Mutating a minibinder against S-adenosylmethionine decarboxylase proenzyme

The target was S-adenosylmethionine decarboxylase proenzyme from Actinomycetes, possibly a single domain of it.

Target sequence: MSIDAGTLQPVGLFTGQHVLAELEGVSAELLDDEQFLTDALNSALDRSQATVCDVISKRFDPQGVTVLALLSESHASLHSYPENGSIFIDVFTCGNRAQPERAVNLLAESLNPTNVNCRTIRRGHDYETGLT

Starting binder sequence: GKSARELLEEVARENGLNPDFDEASEEEAEALIEMADGEMVSASPKMKREYAEVQLELYERLHELRRQ

Predicted complex (target, then binder):
Amino acid sequence: MSIDAGTLQPVGLFTGQHVLAELEGVSAELLDDEQFLTDALNSALDRSQATVCDVISKRFDPQGVTVLALLSESHASLHSYPENGSIFIDVFTCGNRAQPERAVNLLAESLNPTNVNCRTIRRGHDYETGLT
Amino acid sequence: GKSARELLEEVARENGLNPDFDEASEEEAEALIEMADGEMVSASPKMKREYAEVQLELYERLHELRRQ
């Protein structure tokens, strides 16, 4: 078994994956339901191997919800616009265990959108050397 | 000691951003949210929550701007 003592840190120690999604055609009732959205985000993150440390949320006047989930070294959030039937989701995770794309997909399944625009951004790859 | 809001206002000034979050542009609010994320990395659990509460203010600002 060969583990090189001079090998740089494994892929993912200082890298992150940031998934940004915009969903449209979502029920306004679901998008204005602070408890539902909080529970859905928590469930999606837990099922995607993210460690949720704290969650805060606020329902804005006259409508719309933001949920912020604090993860161990990262974050996730959602921001709903019931008047437009739209919701913006971002999940940023560090390391290789958490699966932010899975979290967004599970959350989207709970919301049943008619349109999804999703983008994944990888951070920190240029800083890593010695990838094998 | 200084609150997370006061610390983030200080960071904003150091980076040429508007420390009055109610007056921030969409781009400024997004940048401030990202800066708060950075400050939270090494923050205590109490301070992480304080920064997240400031982020809620910035997201409320963004929500207002994006609704227009």

All structures and changes in binding described here were predicted by computation, and none was measured.

The first mutant changed binder Leu56 to Tyr, and the result was a large predicted loss. Leu56, on the binder's third helix, had packed against the target's strand residues Ile56, Lys58, Thr66 and Leu68. With tyrosine there, the binder could not be placed reliably on the target. A long, rigid ring ending in a hydroxyl probably did not fit a space that suited a compact, branched hydrocarbon.

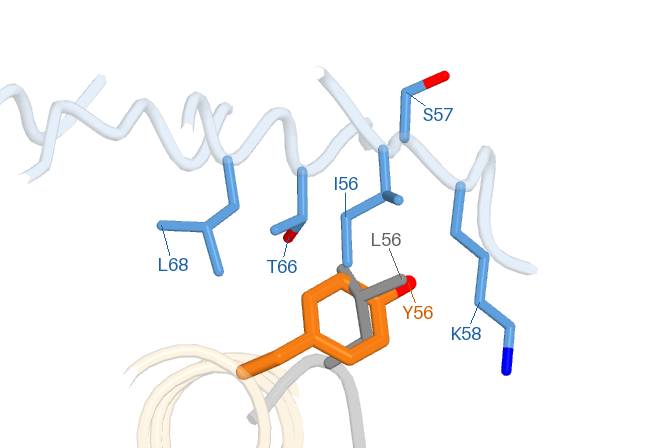
Binder Leu56 to Tyr, with the old side chain in gray, the new one in orange and target Ile56, Ser57, Lys58, Thr66 and Leu68 in blue. Dashes in these pictures mark polar contacts in a single prediction; the text counts only contacts that most of the models share.

Changing Glu34 to Thr, on the binder's second helix, was predicted to impair binding. The glutamate had only grazed target Arg123, and threonine kept no stable contact with the target. Elsewhere, binder Arg49 gained packing against target Asp54 and Leu70, and binder Arg66 formed a hydrogen bond to target Tyr81, but these did not compensate. Even a loosely held negative charge may have been useful near Arg123, and threonine is also less comfortable in a helix.

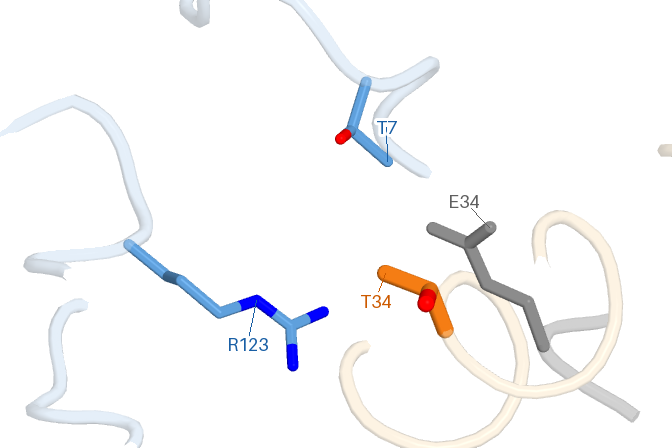
Binder Glu34 to Thr, shown with target Thr7 and Arg123.

Predicted binding was much weaker when binder Arg49 was changed to Ala. From the third helix, the arginine had formed a salt bridge with target Asp54 while packing against target Ile56. Arginine can do both because its charged tip sits on a long hydrocarbon stem. Alanine offered neither charge nor reach, which probably explains why this mutant had no dependable docked arrangement.

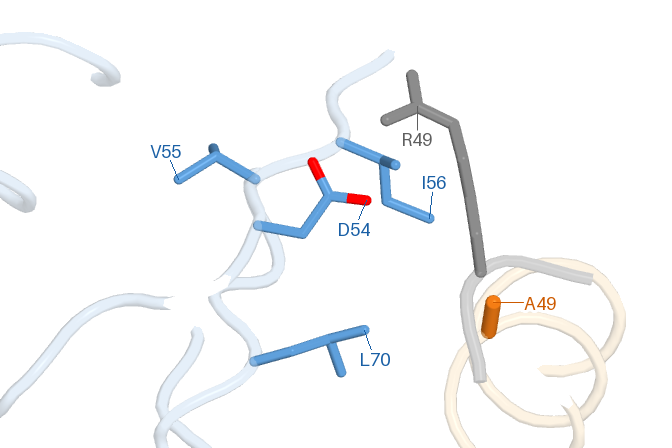
Binder Arg49 to Ala, shown with target Asp54, Val55, Ile56 and Leu70.

Binder Glu60 to Trp brought a large predicted loss. Glu60, farther along the third helix, had paired with the charge of target Lys58 and rested against target Phe60, a loop residue. An indole might seem a natural neighbour for a phenylalanine, but the model of this complex was too uncertain to read new contacts from. The mutation removed the charge and added bulk together, so either could have been responsible.

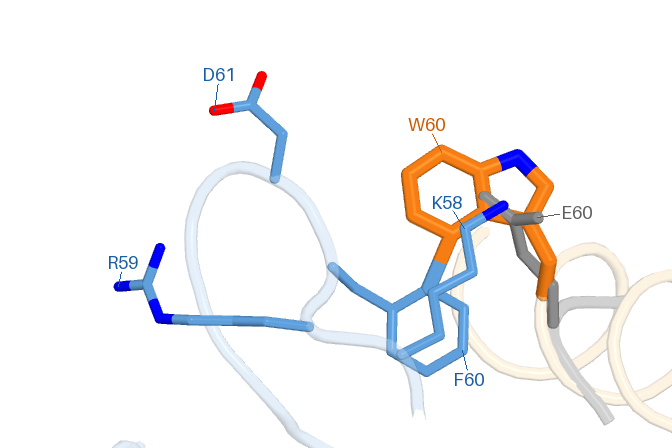
Binder Glu60 to Trp, shown with target Lys58, Arg59, Phe60 and Asp61.

Mutating binder Glu60 to Ile was also predicted to impair binding severely. Isoleucine packed against target Lys58 and Phe60 but could not form the salt bridge. Binder Glu34 and Asp37 picked up polar contacts with target Arg123, and Asp37 also met target Phe92. Meanwhile, binder Leu56 lost touch with target Leu68, and binder Tyr59 with target Thr66. Touching the same neighbours as the glutamate was apparently not enough without its charge.

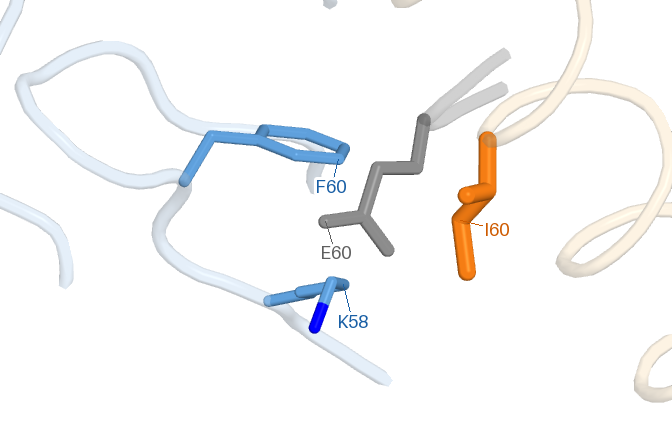
Binder Glu60 to Ile, shown with target Lys58 and Phe60.

With binder Glu60 changed to Leu, predicted binding was again far weaker. The contacts with target Lys58 and Phe60 gave way to a complex with no trustworthy placement. Leucine is close to glutamate in size and favors helices, so bulk and helix strain were unlikely explanations. The simplest inference across these substitutions was that target Lys58 needed a negatively charged partner.

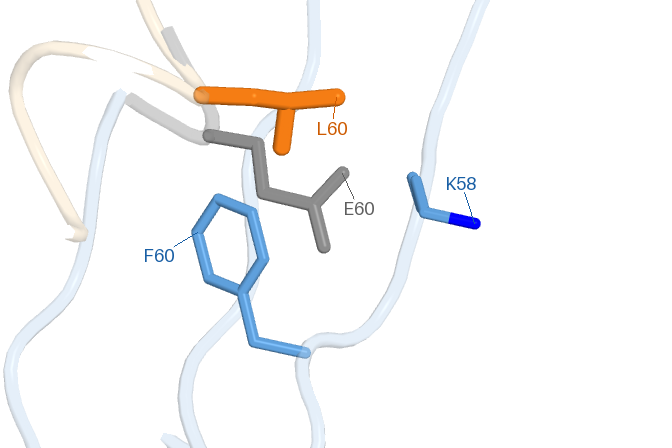
Binder Glu60 to Leu, shown with target Lys58 and Phe60.

Binder Met40 to Leu, on the second helix, produced a predicted loss. Methionine had packed against target Leu70, whereas leucine only brushed Leu70 and His75. The salt bridge between binder Arg67 and target Glu83 also disappeared. Both side chains are hydrophobic, so shape was the likely difference: the longer, unbranched methionine could extend to a surface that leucine hardly reached.

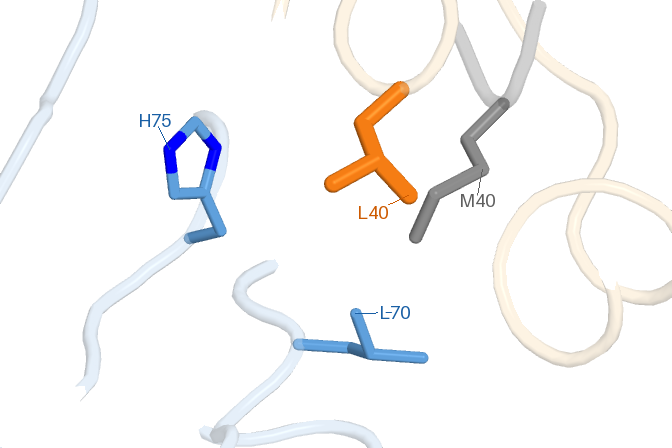
Binder Met40 to Leu, shown with target Leu70 and His75.

Replacing binder Tyr59 with His weakened predicted binding. On the third helix, the tyrosine had lain against target Thr66, Leu68 and His79. Histidine stayed against His79, formed a hydrogen bond to it and touched target Phe60, but no longer packed against Thr66 or Leu68. Binder Arg66 also gained a hydrogen bond to target Tyr81. The new polar contacts seemed to be worth less than the strand surface covered by the larger, more hydrophobic ring.

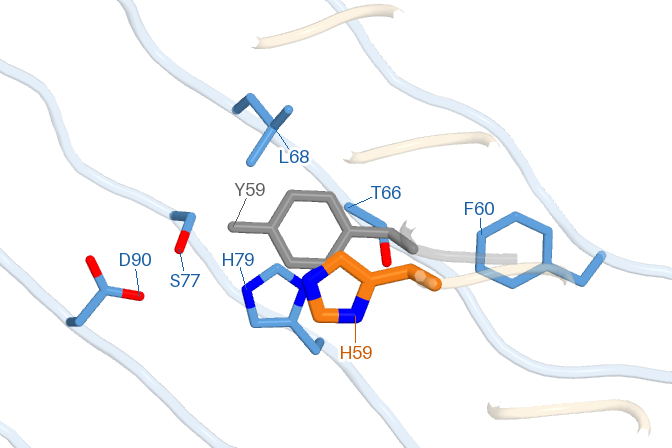
Binder Tyr59 to His, shown with target Phe60, Thr66, Leu68, Ser77, His79 and Asp90.

Changing binder Asp37 to Tyr gave a predicted gain. From the second helix, the aspartate had both packed against target His75 and made a hydrogen bond to it. Tyrosine kept the packing without the hydrogen bond. Binder Glu34 now formed a salt bridge with target Arg123, while binder Arg67 lost its bridge to target Glu83. A broad aromatic face plausibly suited the histidine ring better than a small carboxylate did, and the Glu34 pairing may have helped. This mutant became the best design so far, and Tyr37 was carried forward.

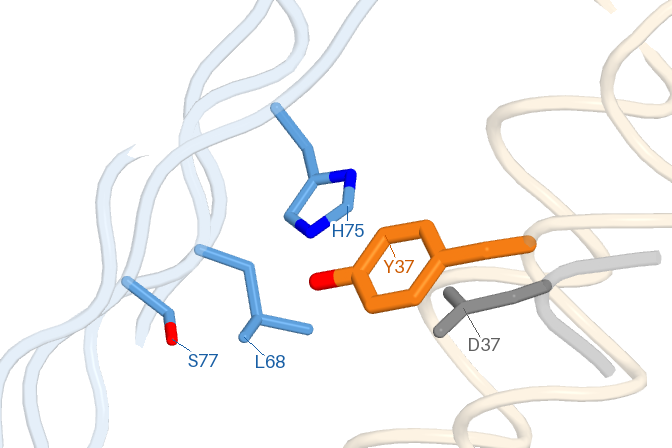
Binder Asp37 to Tyr, shown with target Leu68, His75 and Ser77.

On that background, binder Leu56 to Trp was predicted to impair binding greatly. In place of leucine's fit among target Ile56, Lys58, Thr66 and Leu68, there was no convincing bound arrangement. Tryptophan is largely hydrophobic, but its fused rings probably needed more room than lay between the helix and the target's strands.

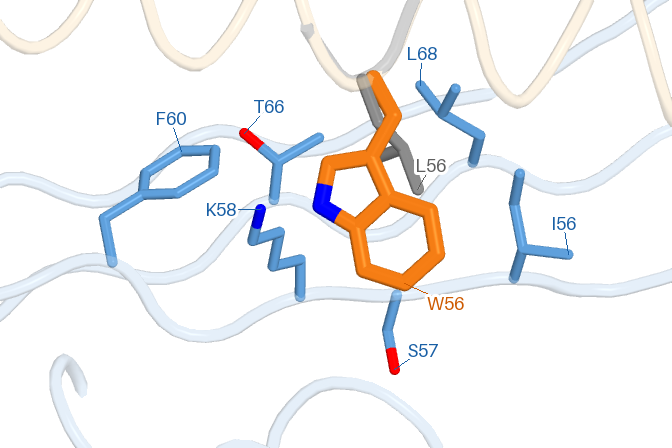
Binder Leu56 to Trp, laid onto the earlier design's pose and shown with target Ile56, Ser57, Lys58, Phe60, Thr66 and Leu68.

Binder Leu56 to Phe led to a predicted loss against the best design so far. The ring kept contact with target Lys58, Thr66 and Leu68 and traded target Ile56 for Phe60, and the binder shifted on the target. Binder Lys48 reached target Leu70, while binder His63 met target His79 and hydrogen bonded to Tyr81. However, binder Ala52 left target Leu70, binder Tyr59 left target Thr66, and the salt bridge from binder Glu60 to target Lys58 broke. Even this smaller ring seemed to fit only by displacing useful contacts around it.

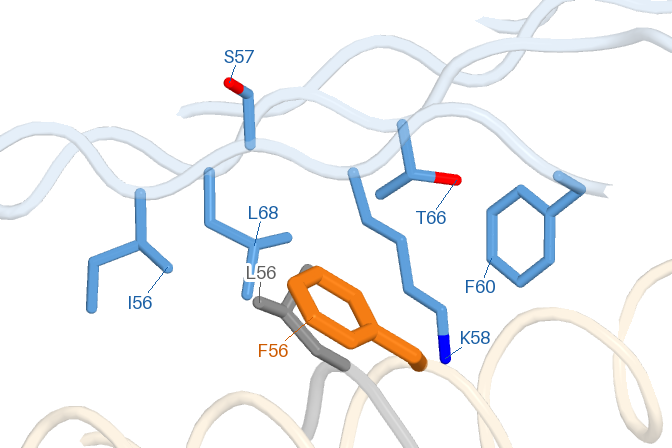
Binder Leu56 to Phe, shown with target Ile56, Ser57, Lys58, Phe60, Thr66 and Leu68.

When binder Leu56 became Gln, predicted binding fell sharply, and the binder's position on the target was left uncertain. Glutamine is near leucine in size, so crowding was a less likely cause here. Its amide would have had to shed water to sit against target Ile56 and Leu68, whose side chains offer no hydrogen bonds. Together with the aromatic mutants, this suggested that the site selected for both modest size and hydrophobicity.

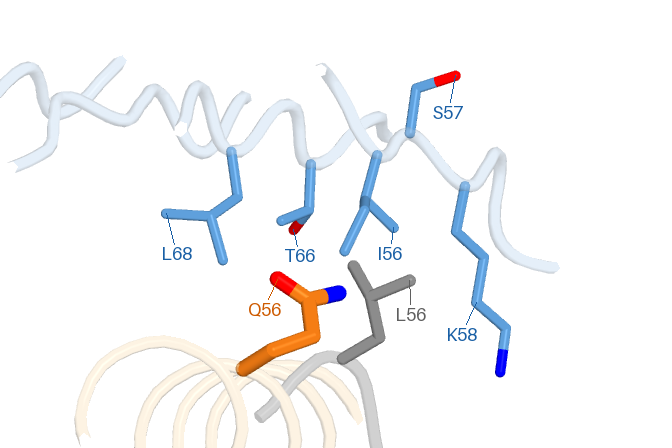
Binder Leu56 to Gln, shown with target Ile56, Ser57, Lys58, Thr66 and Leu68.

A large predicted loss followed the mutation of binder Tyr37 to Leu. Leucine still packed against target His75, as tyrosine had, but the binder settled in a different position. The retained contact did not explain a loss of this size. One possibility was that a flat ring supported the second helix in a way that a shorter, branched side chain could not.

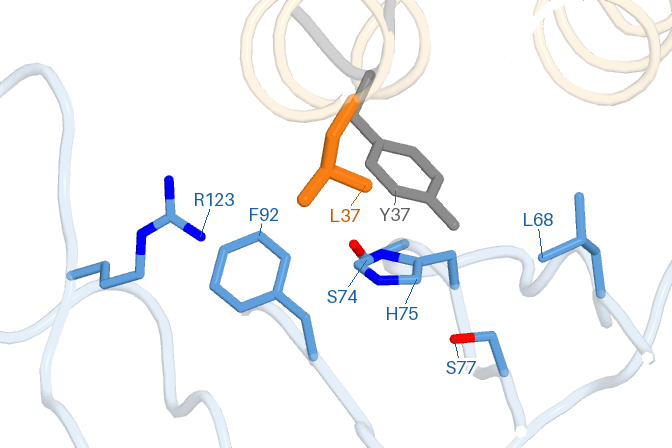
Binder Tyr37 to Leu, shown with target Leu68, Ser74, His75, Ser77, Phe92 and Arg123.

Binder Tyr59 to Phe left predicted binding essentially unchanged. Phenylalanine covered the same target residues, Thr66, Leu68 and His79. The hydroxyl therefore appeared dispensable and, in light of the histidine mutant, the six-membered hydrophobic ring was probably what mattered. The best design so far kept Tyr59.

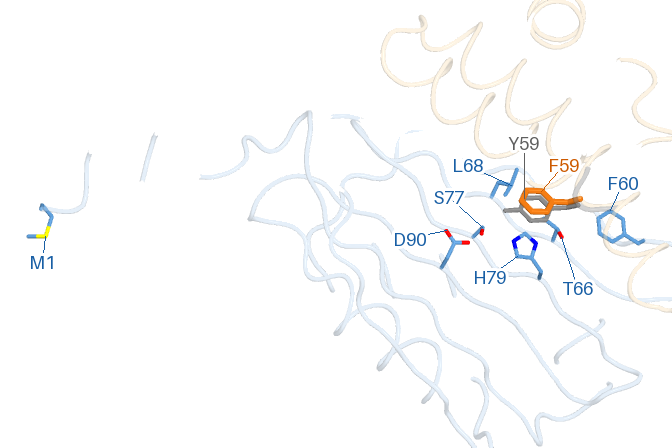
Binder Tyr59 to Phe, shown with target Met1, Phe60, Thr66, Leu68, Ser77, His79 and Asp90.

Mutating binder Arg67 to Leu, near the end of the third helix, was predicted to improve binding. In the best design so far, the arginine had hydrogen bonded to the backbone of target Asp61 and packed against target Pro62, its original bridge to Glu83 already gone. Leucine packed against target Tyr81 and Glu83 instead, and binder His63 gained a hydrogen bond to Glu83. A compact hydrophobic side chain on the tyrosine ring may have been worth more than a flexible arginine's exposed contacts with a loop. The mutant carrying Tyr37 and Leu67 became the best design so far.

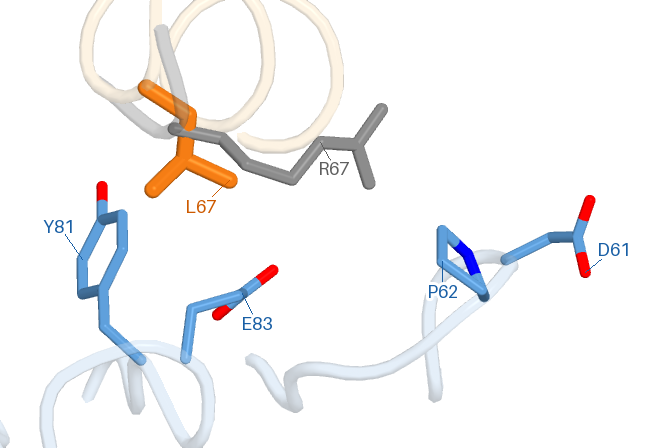
Binder Arg67 to Leu, shown with target Asp61, Pro62, Tyr81 and Glu83.

With Leu67 in place, binder Tyr37 to Leu once more made predicted binding much weaker. Contact with target His75 survived, but at the other end of the interface binder His63 lost its hydrogen bond to target Glu83, and binder Leu67 came off target Tyr81. This fitted the idea that the ring at position 37 helped seat the whole binder, and that hydrophobicity alone could not replace it.

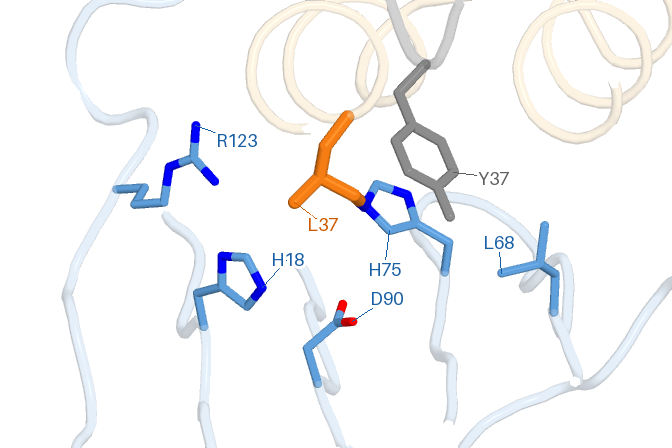
Binder Tyr37 to Leu, shown with target His18, Leu68, His75, Asp90 and Arg123.

Binder Glu60 to Ile, made on the same best design so far, caused a large predicted loss. The glutamate had still been bridging to target Lys58 and resting against target Phe60, and this time the isoleucine mutant yielded no credible docking. Tyr37 and Leu67 had apparently not made that charge pair expendable.

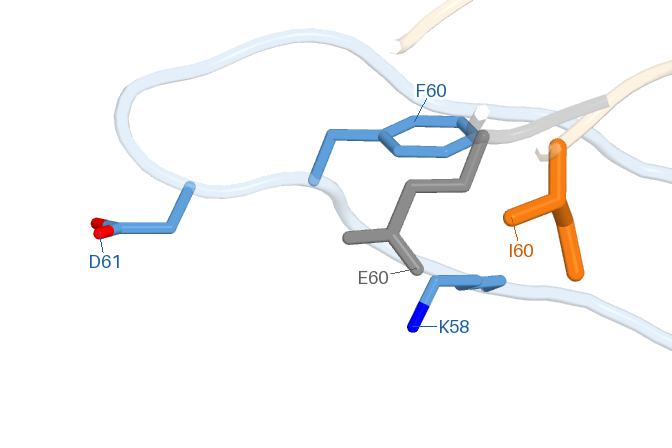
Binder Glu60 to Ile, shown with target Lys58, Phe60 and Asp61.

Changing binder Arg49 to Pro was predicted to weaken binding greatly. The salt bridge to target Asp54 and the packing against target Ile56 vanished, and proline made no lasting contact of its own. Binder Leu56 also lost a contact with target Ser57. Proline may have distorted the helix, but helix-friendly alanine had fared badly too, so the missing arginine side chain was the likelier common cause.

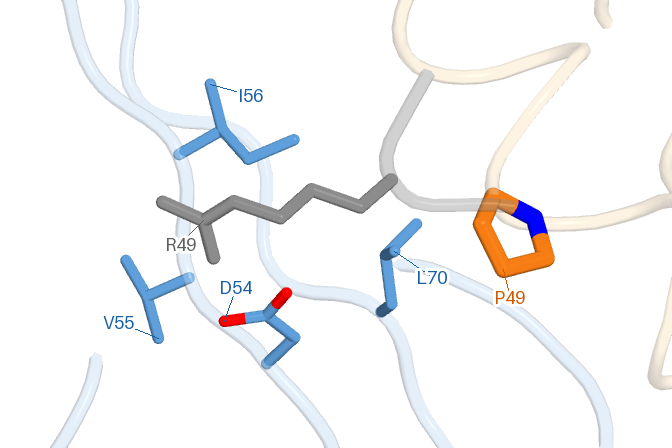
Binder Arg49 to Pro, shown with target Asp54, Val55, Ile56 and Leu70.

The best design overall combined Asp37 to Tyr with Arg67 to Leu. Its predicted binding was much stronger than that of the starting binder, and its interface was modelled with confidence.

Final binder sequence: GKSARELLEEVARENGLNPDFDEASEEEAEALIEMAYGEMVSASPKMKREYAEVQLELYERLHELRLQ

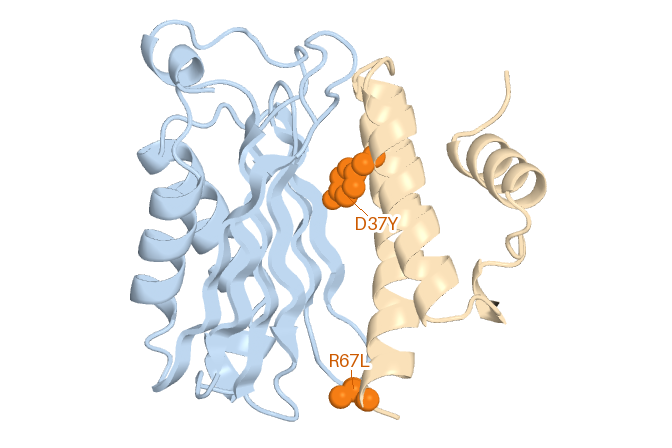
The final complex, with the target in pale blue, the binder in pale orange and the side chains that differ from the start as orange spheres.

For this target, the predictions favored a helix laid across the strands, with closely fitted hydrophobic side chains flanked by charge pairs. Binder position 56 needed leucine's size and nonpolar character against target Ile56, Lys58, Thr66 and Leu68. Position 59 suited Tyr or Phe over target Thr66, Leu68 and His79. On either side, binder Arg49 paired with target Asp54 and binder Glu60 with target Lys58, and every replacement tried at these positions gave a large predicted loss.

On the second helix, the predictions favored tyrosine at binder position 37 against target His75, methionine's reach at 40 toward target Leu70, and glutamate at 34 near target Arg123. At 67, they favored leucine against target Tyr81 and Glu83. Binder Val41, Ala52, His63 and Arg66 also touched the target but were never varied. The changes to avoid, by these predictions, were aromatic or polar side chains at binder position 56, loss of the charge at 34, 49 or 60, histidine at 59, and leucine at 37 or 40.